Scientist: A phenylalanine sits amid a hydrophobic stretch of helix on our target, a Stenotrophomonas phage tail assembly protein. The binder is an antibody Fv, numbered sequentially along each chain.

Target: MLRLARTNTVHLPVELRIPTDQPNVFATGTIQCQVKILAREEIKAIQDNPVEDEEYLRKILVSVAGLGDADGKAIEGDAALEEVFNGPFFAFLQPAIIGAYFDQFGRAHVKNSKPSRGR

Starting design: VH: QVQLVQSGAEVKKPGSSVKVSCKASGGTLRNYIDSWVRQAPGQGLEYLGWIVLLTGETKYNEKFKGRVTITADKSTSTAYMELSSLRSEDTAVYYCARDSGLLLRYGISLAYWGQGTMVTVSS VL: DVVMTQSPLSLPVTLGQPASISCRSSQSVYHFFLGNLLYWFQQRPGQSPRRLIYKASFRASGVPDRFSGSGSGTDFTLKISRVEAEDVGVYYCMQSLDFPPTFGQGTKLEIK

Backbone model:
Amino acid sequence: MLRLARTNTVHLPVELRIPTDQPNVFATGTIQCQVKILAREEIKAIQDNPVEDEEYLRKILVSVAGLGDADGKAIEGDAALEEVFNGPFFAFLQPAIIGAYFDQFGRAHVKNSKPSRGR
Amino acid sequence: QVQLVQSGAEVKKPGSSVKVSCKASGGTLRNYIDSWVRQAPGQGLEYLGWIVLLTGETKYNEKFKGRVTITADKSTSTAYMELSSLRSEDTAVYYCARDSGLLLRYGISLAYWGQGTMVTVSS
Amino acid sequence: DVVMTQSPLSLPVTLGQPASISCRSSQSVYHFFLGNLLYWFQQRPGQSPRRLIYKASFRASGVPDRFSGSGSGTDFTLKISRVEAEDVGVYYCMQSLDFPPTFGQGTKLEIK
Repeated sequence: MLRLARTNTVHLPVELRIPTDQPNVFATGTIQCQVKILAREEIKAIQDNPVEDEEYLRKILVSVAGLGDADGKAIEGDAALEEVFNGPFFAFLQPAIIGAYFDQFGRAHVKNSKPSRGR
Repeated sequence: QVQLVQSGAEVKKPGSSVKVSCKASGGTLRNYIDSWVRQAPGQGLEYLGWIVLLTGETKYNEKFKGRVTITADKSTSTAYMELSSLRSEDTAVYYCARDSGLLLRYGISLAYWGQGTMVTVSS
Repeated sequence: DVVMTQSPLSLPVTLGQPASISCRSSQSVYHFFLGNLLYWFQQRPGQSPRRLIYKASFRASGVPDRFSGSGSGTDFTLKISRVEAEDVGVYYCMQSLDFPPTFGQGTKLEIK
């Protein structure tokens, strides 16, 4: 029996490669995002009235888990969302999240085996 | 309101390399993606690759078999395209084009274009 | 690579008359959220291309309303309701759903 989630959200793993303060050293890993499954009316509205790029992310992103600060302390809840939208690594986080979403849910029947990181 | 200004025309010998620059003016409100496109004389358009200006992430058309390298200097808002092992077939006008970069490949619409740089490859 | 096929390749038109250019893709360029990732460009003689239409049907800023785009999936049309002398040039379609973005061969519009 296939069971559907009780909420309109699903988990989306997002692979990241973020530069560090060391030459040619990168922080790599996978974060877990909760993202919305949009209703048909919401999808049609997006297609009929294209919006600014960041607005797509604000429409779908519910939560982010798996981020840590430089000391390894977890960045959680609203602080994680703040990091995505306004933090110093926004240029890496935002494209990775929305790209994974569009690759996973925006393409017909055939999907990549891994989320895209802007390739 | 975005102006993309490219470096001047180049004449090159086969086997050499060329590096074309593309400098933007205007404020940066969000991440940009800069594309490179070429057009041989009397021919159509051919996509070379892109760079995300703030991160330096690139993607290349595999047709060029590693001959193309795209780099950027975000402090000057300048992108560079280098094509190596030049052949006579590489004679073309090379254009840069810019888009808002958040959507990466899905955001490539070539919204703003540079004036083009003629590269002539001859013996 | 997605193949983009334009027709006609040469389009002589009388001033003030309509013009229509077809673009077909070898596979769908449709994204479930973003719609058709299909674009039209105009290249006037001696100039860089400029974007006319984005996402198949949306007019770019500064483009006259005599230009319109339509179509879905694999079959797209650019229309000019009344051709003006300044419309002379080559028109290209492009898809950006699958990398690399690919262009049609171009349609040369001329005044006859």

Colleague: Every structure and binding outcome we discuss is computed rather than measured.

Scientist: Does the variant with aspartate in place of VH Leu103 and phenylalanine in place of VH Tyr106 bind more tightly than the start?

Colleague: No, predicted binding is weaker. Leucine lies against target Asp53, Ile98 and Phe102; aspartate keeps only Asp53, gaining a backbone hydrogen bond but probably suffering charge repulsion. Phenylalanine, lacking a hydroxyl, loses the hydrogen bond to target Asp103.

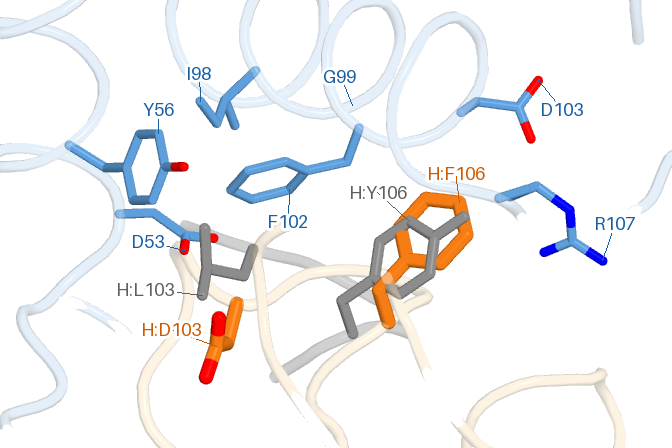
Aspartate in place of VH Leu103 and phenylalanine in place of VH Tyr106 (old gray, new orange), with target Asp53, Phe102 and Asp103 (blue). Dashes in these pictures mark polar contacts in a single prediction; some don't hold up in repeat predictions, and the text doesn't count them.

Scientist: Do isoleucine in place of VH Glu57 and tyrosine in place of VL His31 favour or disfavour binding?

Colleague: They strongly disfavour predicted binding. VH Glu57 has no steady contact, but the histidine touches target Gly106 and hydrogen-bonds to target Phe102's backbone. Tyrosine may not fit, though no reliable pose emerges to tell us.

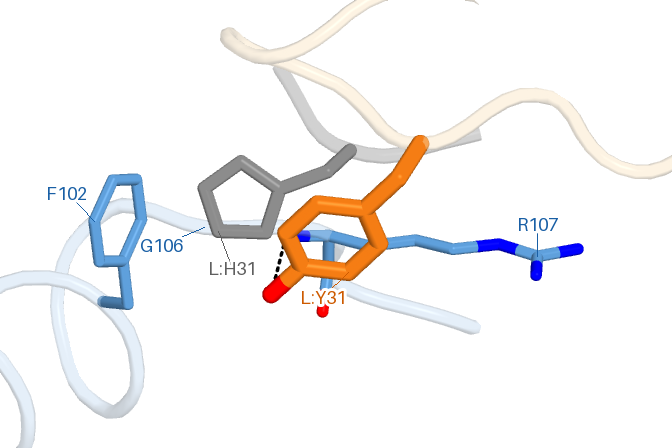
Tyrosine in place of VL His31, with target Phe102 and Gly106.

Scientist: Do serine in place of VH Thr55 and glutamine in place of VL Phe32 make a weaker binder?

Colleague: Yes, weaker as modelled. Serine gives up target Ala91, and glutamine gives up target Ile43. A new hydrogen bond to target Phe105's backbone apparently cannot repay that nonpolar packing.

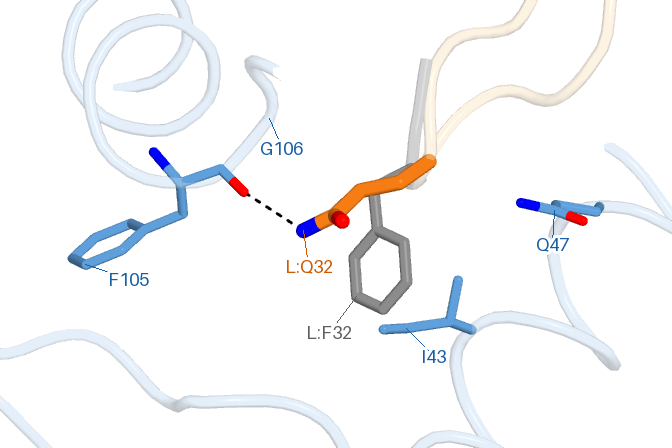
Glutamine in place of VL Phe32, with target Ile43, Gln47 and Phe105.

Scientist: Isoleucine in place of VH Leu102 and arginine in place of VH Tyr106: tighter, looser or the same?

Colleague: Tighter, by prediction, so this becomes the current lead. Local contacts don't explain it: leucine's packing around target Pro95 and tyrosine's against target Phe102 disappear. The shifted pose may help, bringing VH Leu29 onto target Phe90, VL Tyr54 onto target Pro50, and VH Leu103 into a backbone hydrogen bond with target Asp53.

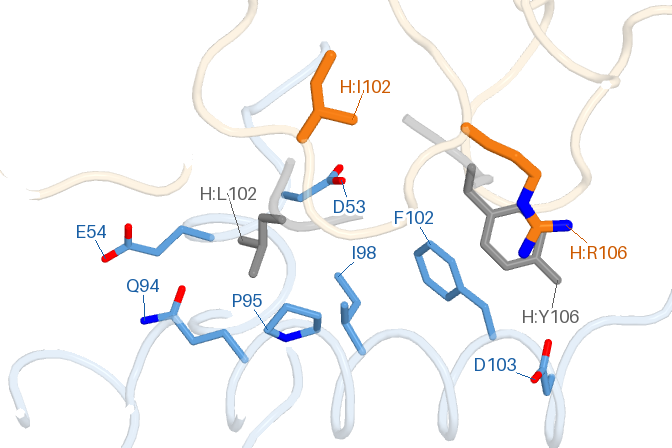
Isoleucine in place of VH Leu102 and arginine in place of VH Tyr106, with target Asp53, Pro95 and Asp103.

Scientist: With glycine in place of VL Ser28 and leucine in place of VL Phe33, would binding stay the same?

Colleague: No, it is predicted to fall sharply. Leucine keeps most of the ring's partners but loses target Gly106, and the pose moves. Glycine, replacing a serine without steady contacts, only grazes target Asn112 and might loosen the loop.

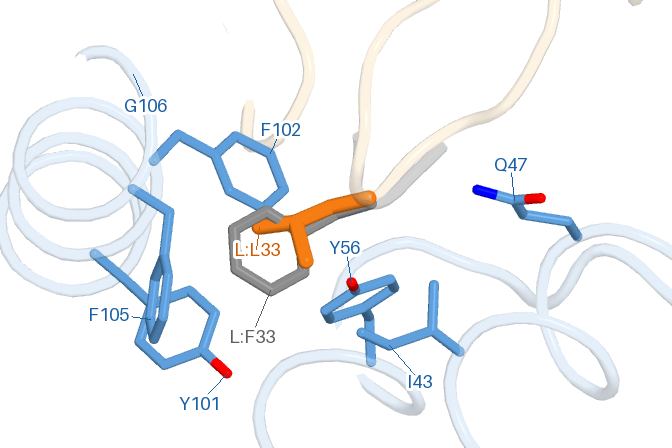
Leucine in place of VL Phe33, with target Tyr101, Phe102 and Gly106.

Scientist: Would I regret ordering methionine in place of VL Phe32 with tyrosine in place of VL Gly35?

Colleague: Probably; computed binding is much worse. Phenylalanine rests against target Ile43, Gly106 and Arg107, while glycine brushes target Gln47. The variant cannot be placed confidently, so crowding by tyrosine is only a guess.

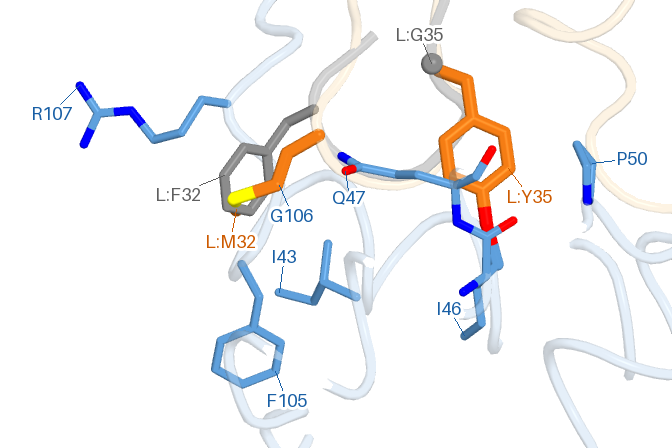
Methionine in place of VL Phe32 and tyrosine in place of VL Gly35, with target Ile43 and Gln47.

Scientist: Does binding tighten with phenylalanine in place of both VH Arg30 and VL Leu97?

Colleague: No, it is predicted to be far weaker. Arginine's salt bridge to target Glu52 goes, and VH Leu103 leaves target Ile98. Neither new ring finds a steady partner, so seemingly little offsets the losses.

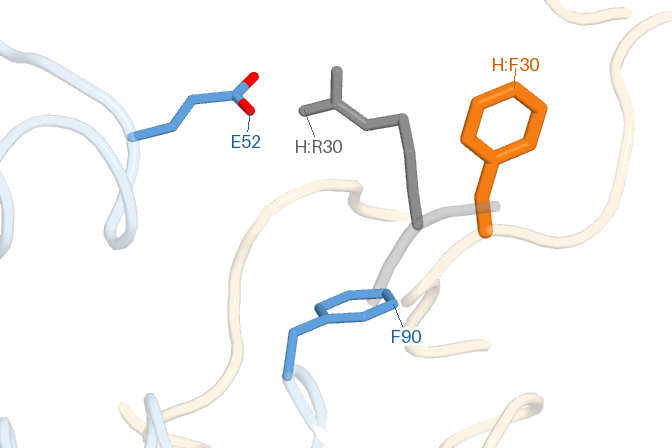
Phenylalanine in place of VH Arg30, with target Glu52 and Phe90.

Scientist: How do glutamine in place of VH Leu103 and isoleucine in place of VL Phe32 affect binding?

Colleague: They heavily disfavour it in the model. Glutamine loses target Ile98 and the backbone hydrogen bond to target Asp53; isoleucine loses target Ile43 and Arg107. The pose shifts, plausibly because both loops surrender hydrophobic packing.

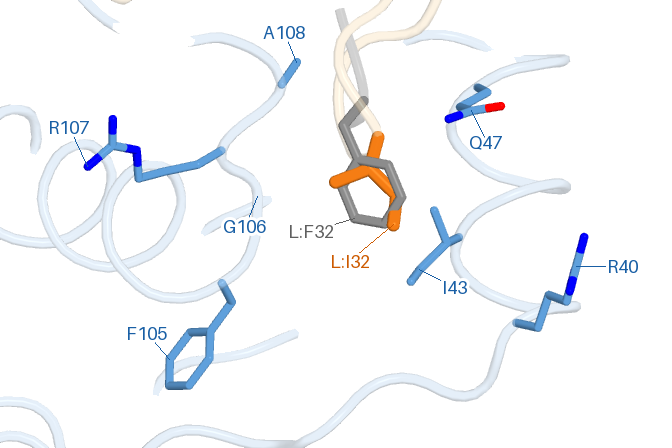
Isoleucine in place of VL Phe32, with target Ile43, Gln47 and Gly106.

Scientist: Is the binder weaker with glutamate in place of VH Leu54 and histidine in place of VL Phe58?

Colleague: It is predicted to be stronger, in fact, and both substitutions join the current lead. Histidine preserves the ring's packing against target Asp48 and Pro50 and adds a hydrogen bond to target Gln47's backbone, which may help. Glutamate retains leucine's contacts with target Phe90 and Ala91, while VH Arg30 trades its salt bridge for contact with that same Phe90.

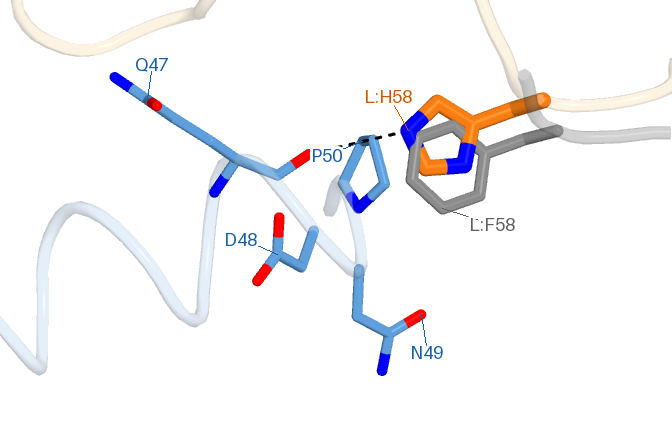
Histidine in place of VL Phe58, with target Gln47, Asp48 and Pro50.

Scientist: Your verdict on methionine in place of VH Thr55 and tyrosine in place of VH Arg106?

Colleague: Much looser, as computed. Methionine loses target Ala91. Arginine only skims the target, whereas tyrosine regains target Phe102 and the hydrogen bond to target Asp103, so the contacts explain this drop poorly.

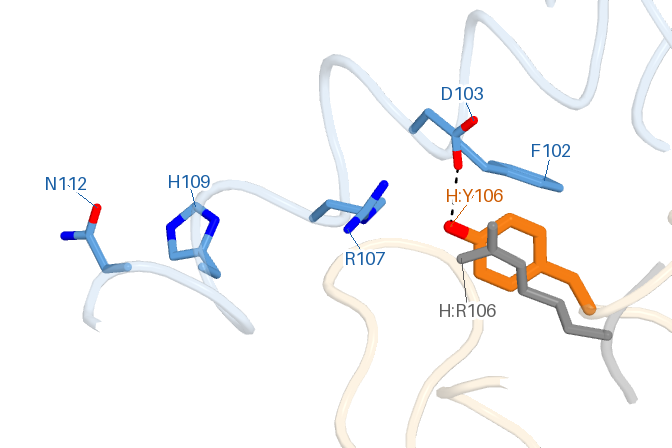
Tyrosine in place of VH Arg106, with target Phe102 and Asp103.

Scientist: And methionine in place of VH Thr55 with glycine in place of VH Ser109: would I regret that order?

Colleague: Not really; predicted binding is about unchanged, and the current lead stays. Methionine, like threonine, meets target Ala91 and Phe92, and neither serine nor glycine makes steady contact. This suggests that tyrosine was the previous variant's problem.

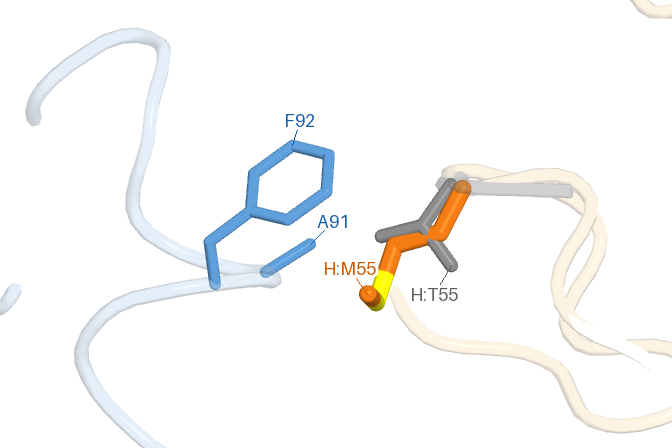
Methionine in place of VH Thr55, with target Ala91 and Phe92.

Scientist: If glycine in place of VH Leu103 and alanine in place of VL Leu34 were the only differences, would binding hold steady?

Colleague: No, modelled binding drops steeply, with no dependable pose. The VH leucine touches target Asp53 and Pro95, and the VL leucine target Phe102. Trimming both presumably removes hydrophobic support.

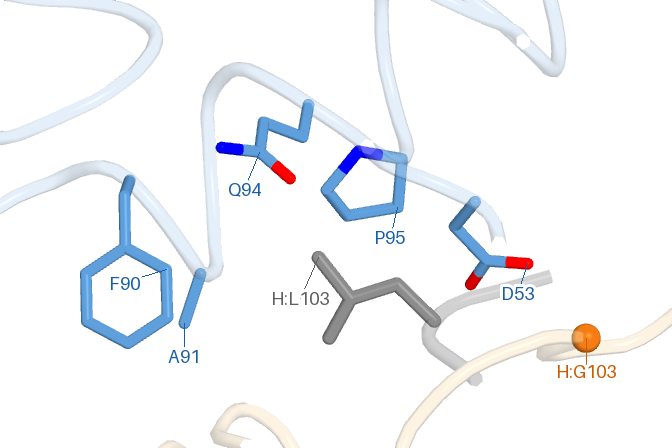
Glycine in place of VH Leu103, overlaid on the earlier pose, with target Asp53 and Pro95.

Scientist: Does arginine in place of VH Leu103, with tyrosine in place of VL His58, bind more tightly?

Colleague: No, far more weakly by prediction, and its placement is uncertain. Arginine may suit leucine's nonpolar contact with target Pro95 poorly, and tyrosine may not reproduce histidine's hydrogen bond to target Gln47.

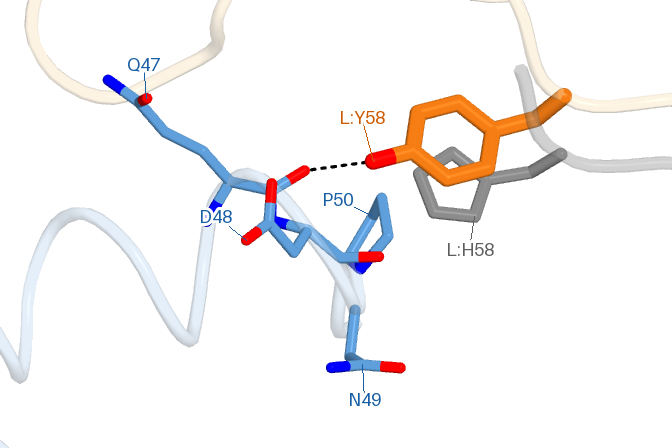
Tyrosine in place of VL His58, with target Gln47, Asp48 and Pro50.

Scientist: Do lysine in place of VL Ser57 and leucine in place of VL Pro101 favour or disfavour binding?

Colleague: They favour predicted binding, and both enter the current lead. Neither original residue has a steady contact, nor does the leucine. Lysine forms a salt bridge with target Asp48, perhaps outweighing repulsion from target Lys44. VL Phe32 and Phe33 also resettle, gaining target Phe102 and Leu38 respectively while leaving target Ile43.

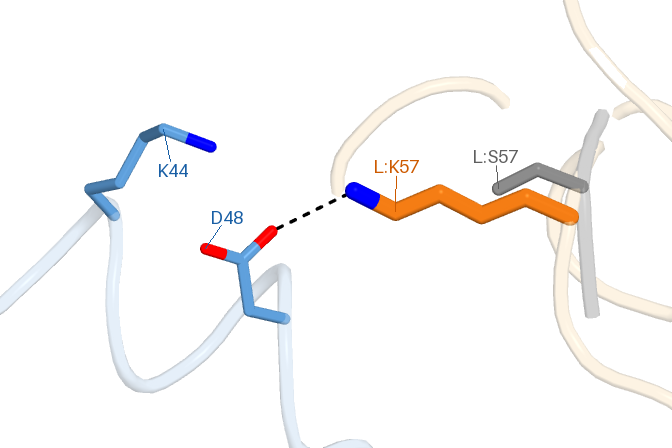
Lysine in place of VL Ser57, with target Lys44 and Asp48.

Scientist: Do aspartate in place of VH Gly101 and glutamate in place of VH Arg106 weaken the binder?

Colleague: Yes, the prediction is weaker. Aspartate, like glycine, grazes target Asp53, and may repel it; neither arginine nor glutamate has a steady partner. The pose shifts, and VH Leu103 loses its packing against target Asp53 and Ile98.

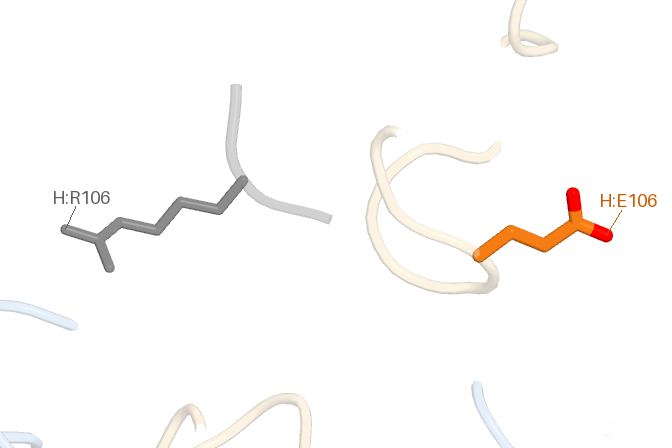
Glutamate in place of VH Arg106, with the old binder overlaid on the new pose and no target residue near enough to draw.

Scientist: Valine in place of VL His31 and methionine in place of VL His58: tighter, looser or the same?

Colleague: Far looser in the model. Valine still touches target Phe102, but methionine keeps only target Pro50, losing Asp48 and the Gln47 hydrogen bond. VL Phe32 also loses its bond to target Gln47, so the cost may lie around that glutamine.

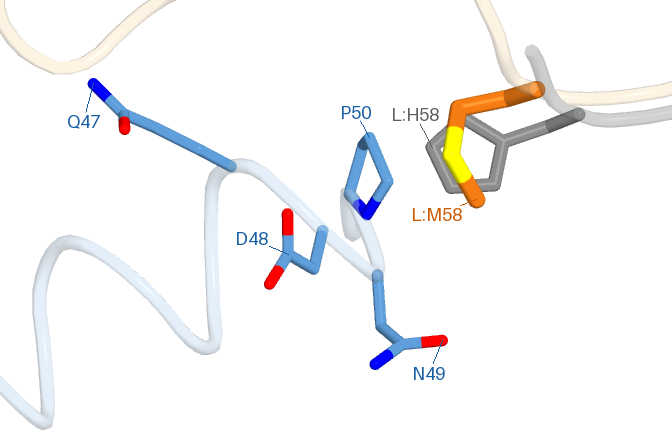
Methionine in place of VL His58, with target Gln47, Asp48 and Pro50.

Scientist: Which design comes out best overall?

Colleague: The current lead, carrying VH Glu54, Ile102 and Arg106 with VL Lys57, His58 and Leu101. It is predicted to bind far better than the start, with a confidently modelled interface.

Final design: VH: QVQLVQSGAEVKKPGSSVKVSCKASGGTLRNYIDSWVRQAPGQGLEYLGWIVLETGETKYNEKFKGRVTITADKSTSTAYMELSSLRSEDTAVYYCARDSGILLRRGISLAYWGQGTMVTVSS VL: DVVMTQSPLSLPVTLGQPASISCRSSQSVYHFFLGNLLYWFQQRPGQSPRRLIYKAKHRASGVPDRFSGSGSGTDFTLKISRVEAEDVGVYYCMQSLDFPLTFGQGTKLEIK

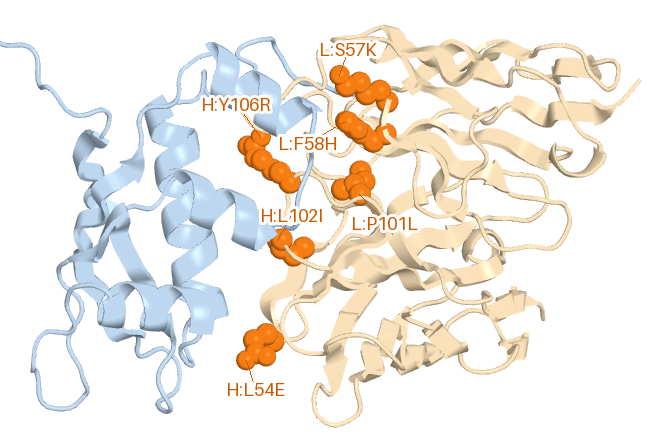
The final complex, target pale blue and binder pale orange, with substituted side chains as orange spheres.

Scientist: So what does this target want from a binder?

Colleague: The predictions favour hydrophobic packing around target Phe102, from aromatic rings at VL 32 and 33 and leucines at VL 34 and VH 103, with VL His31 alongside. Around target Gln47, Asp48 and Pro50 they favour polar partners: hydrogen-bonding rings at VL Tyr30 and His58, and a positive charge at VL 57. VH Arg30, Glu54 and Thr55 cover target Phe90 to Phe92, with methionine apparently tolerated at VH 55.

Because the substitutions come in pairs, individual preferences remain inferences. Still, the predictions argue against acidic residues beside target Asp53, against restoring VH Tyr106, and against replacing the central rings and leucines with smaller or polar side chains.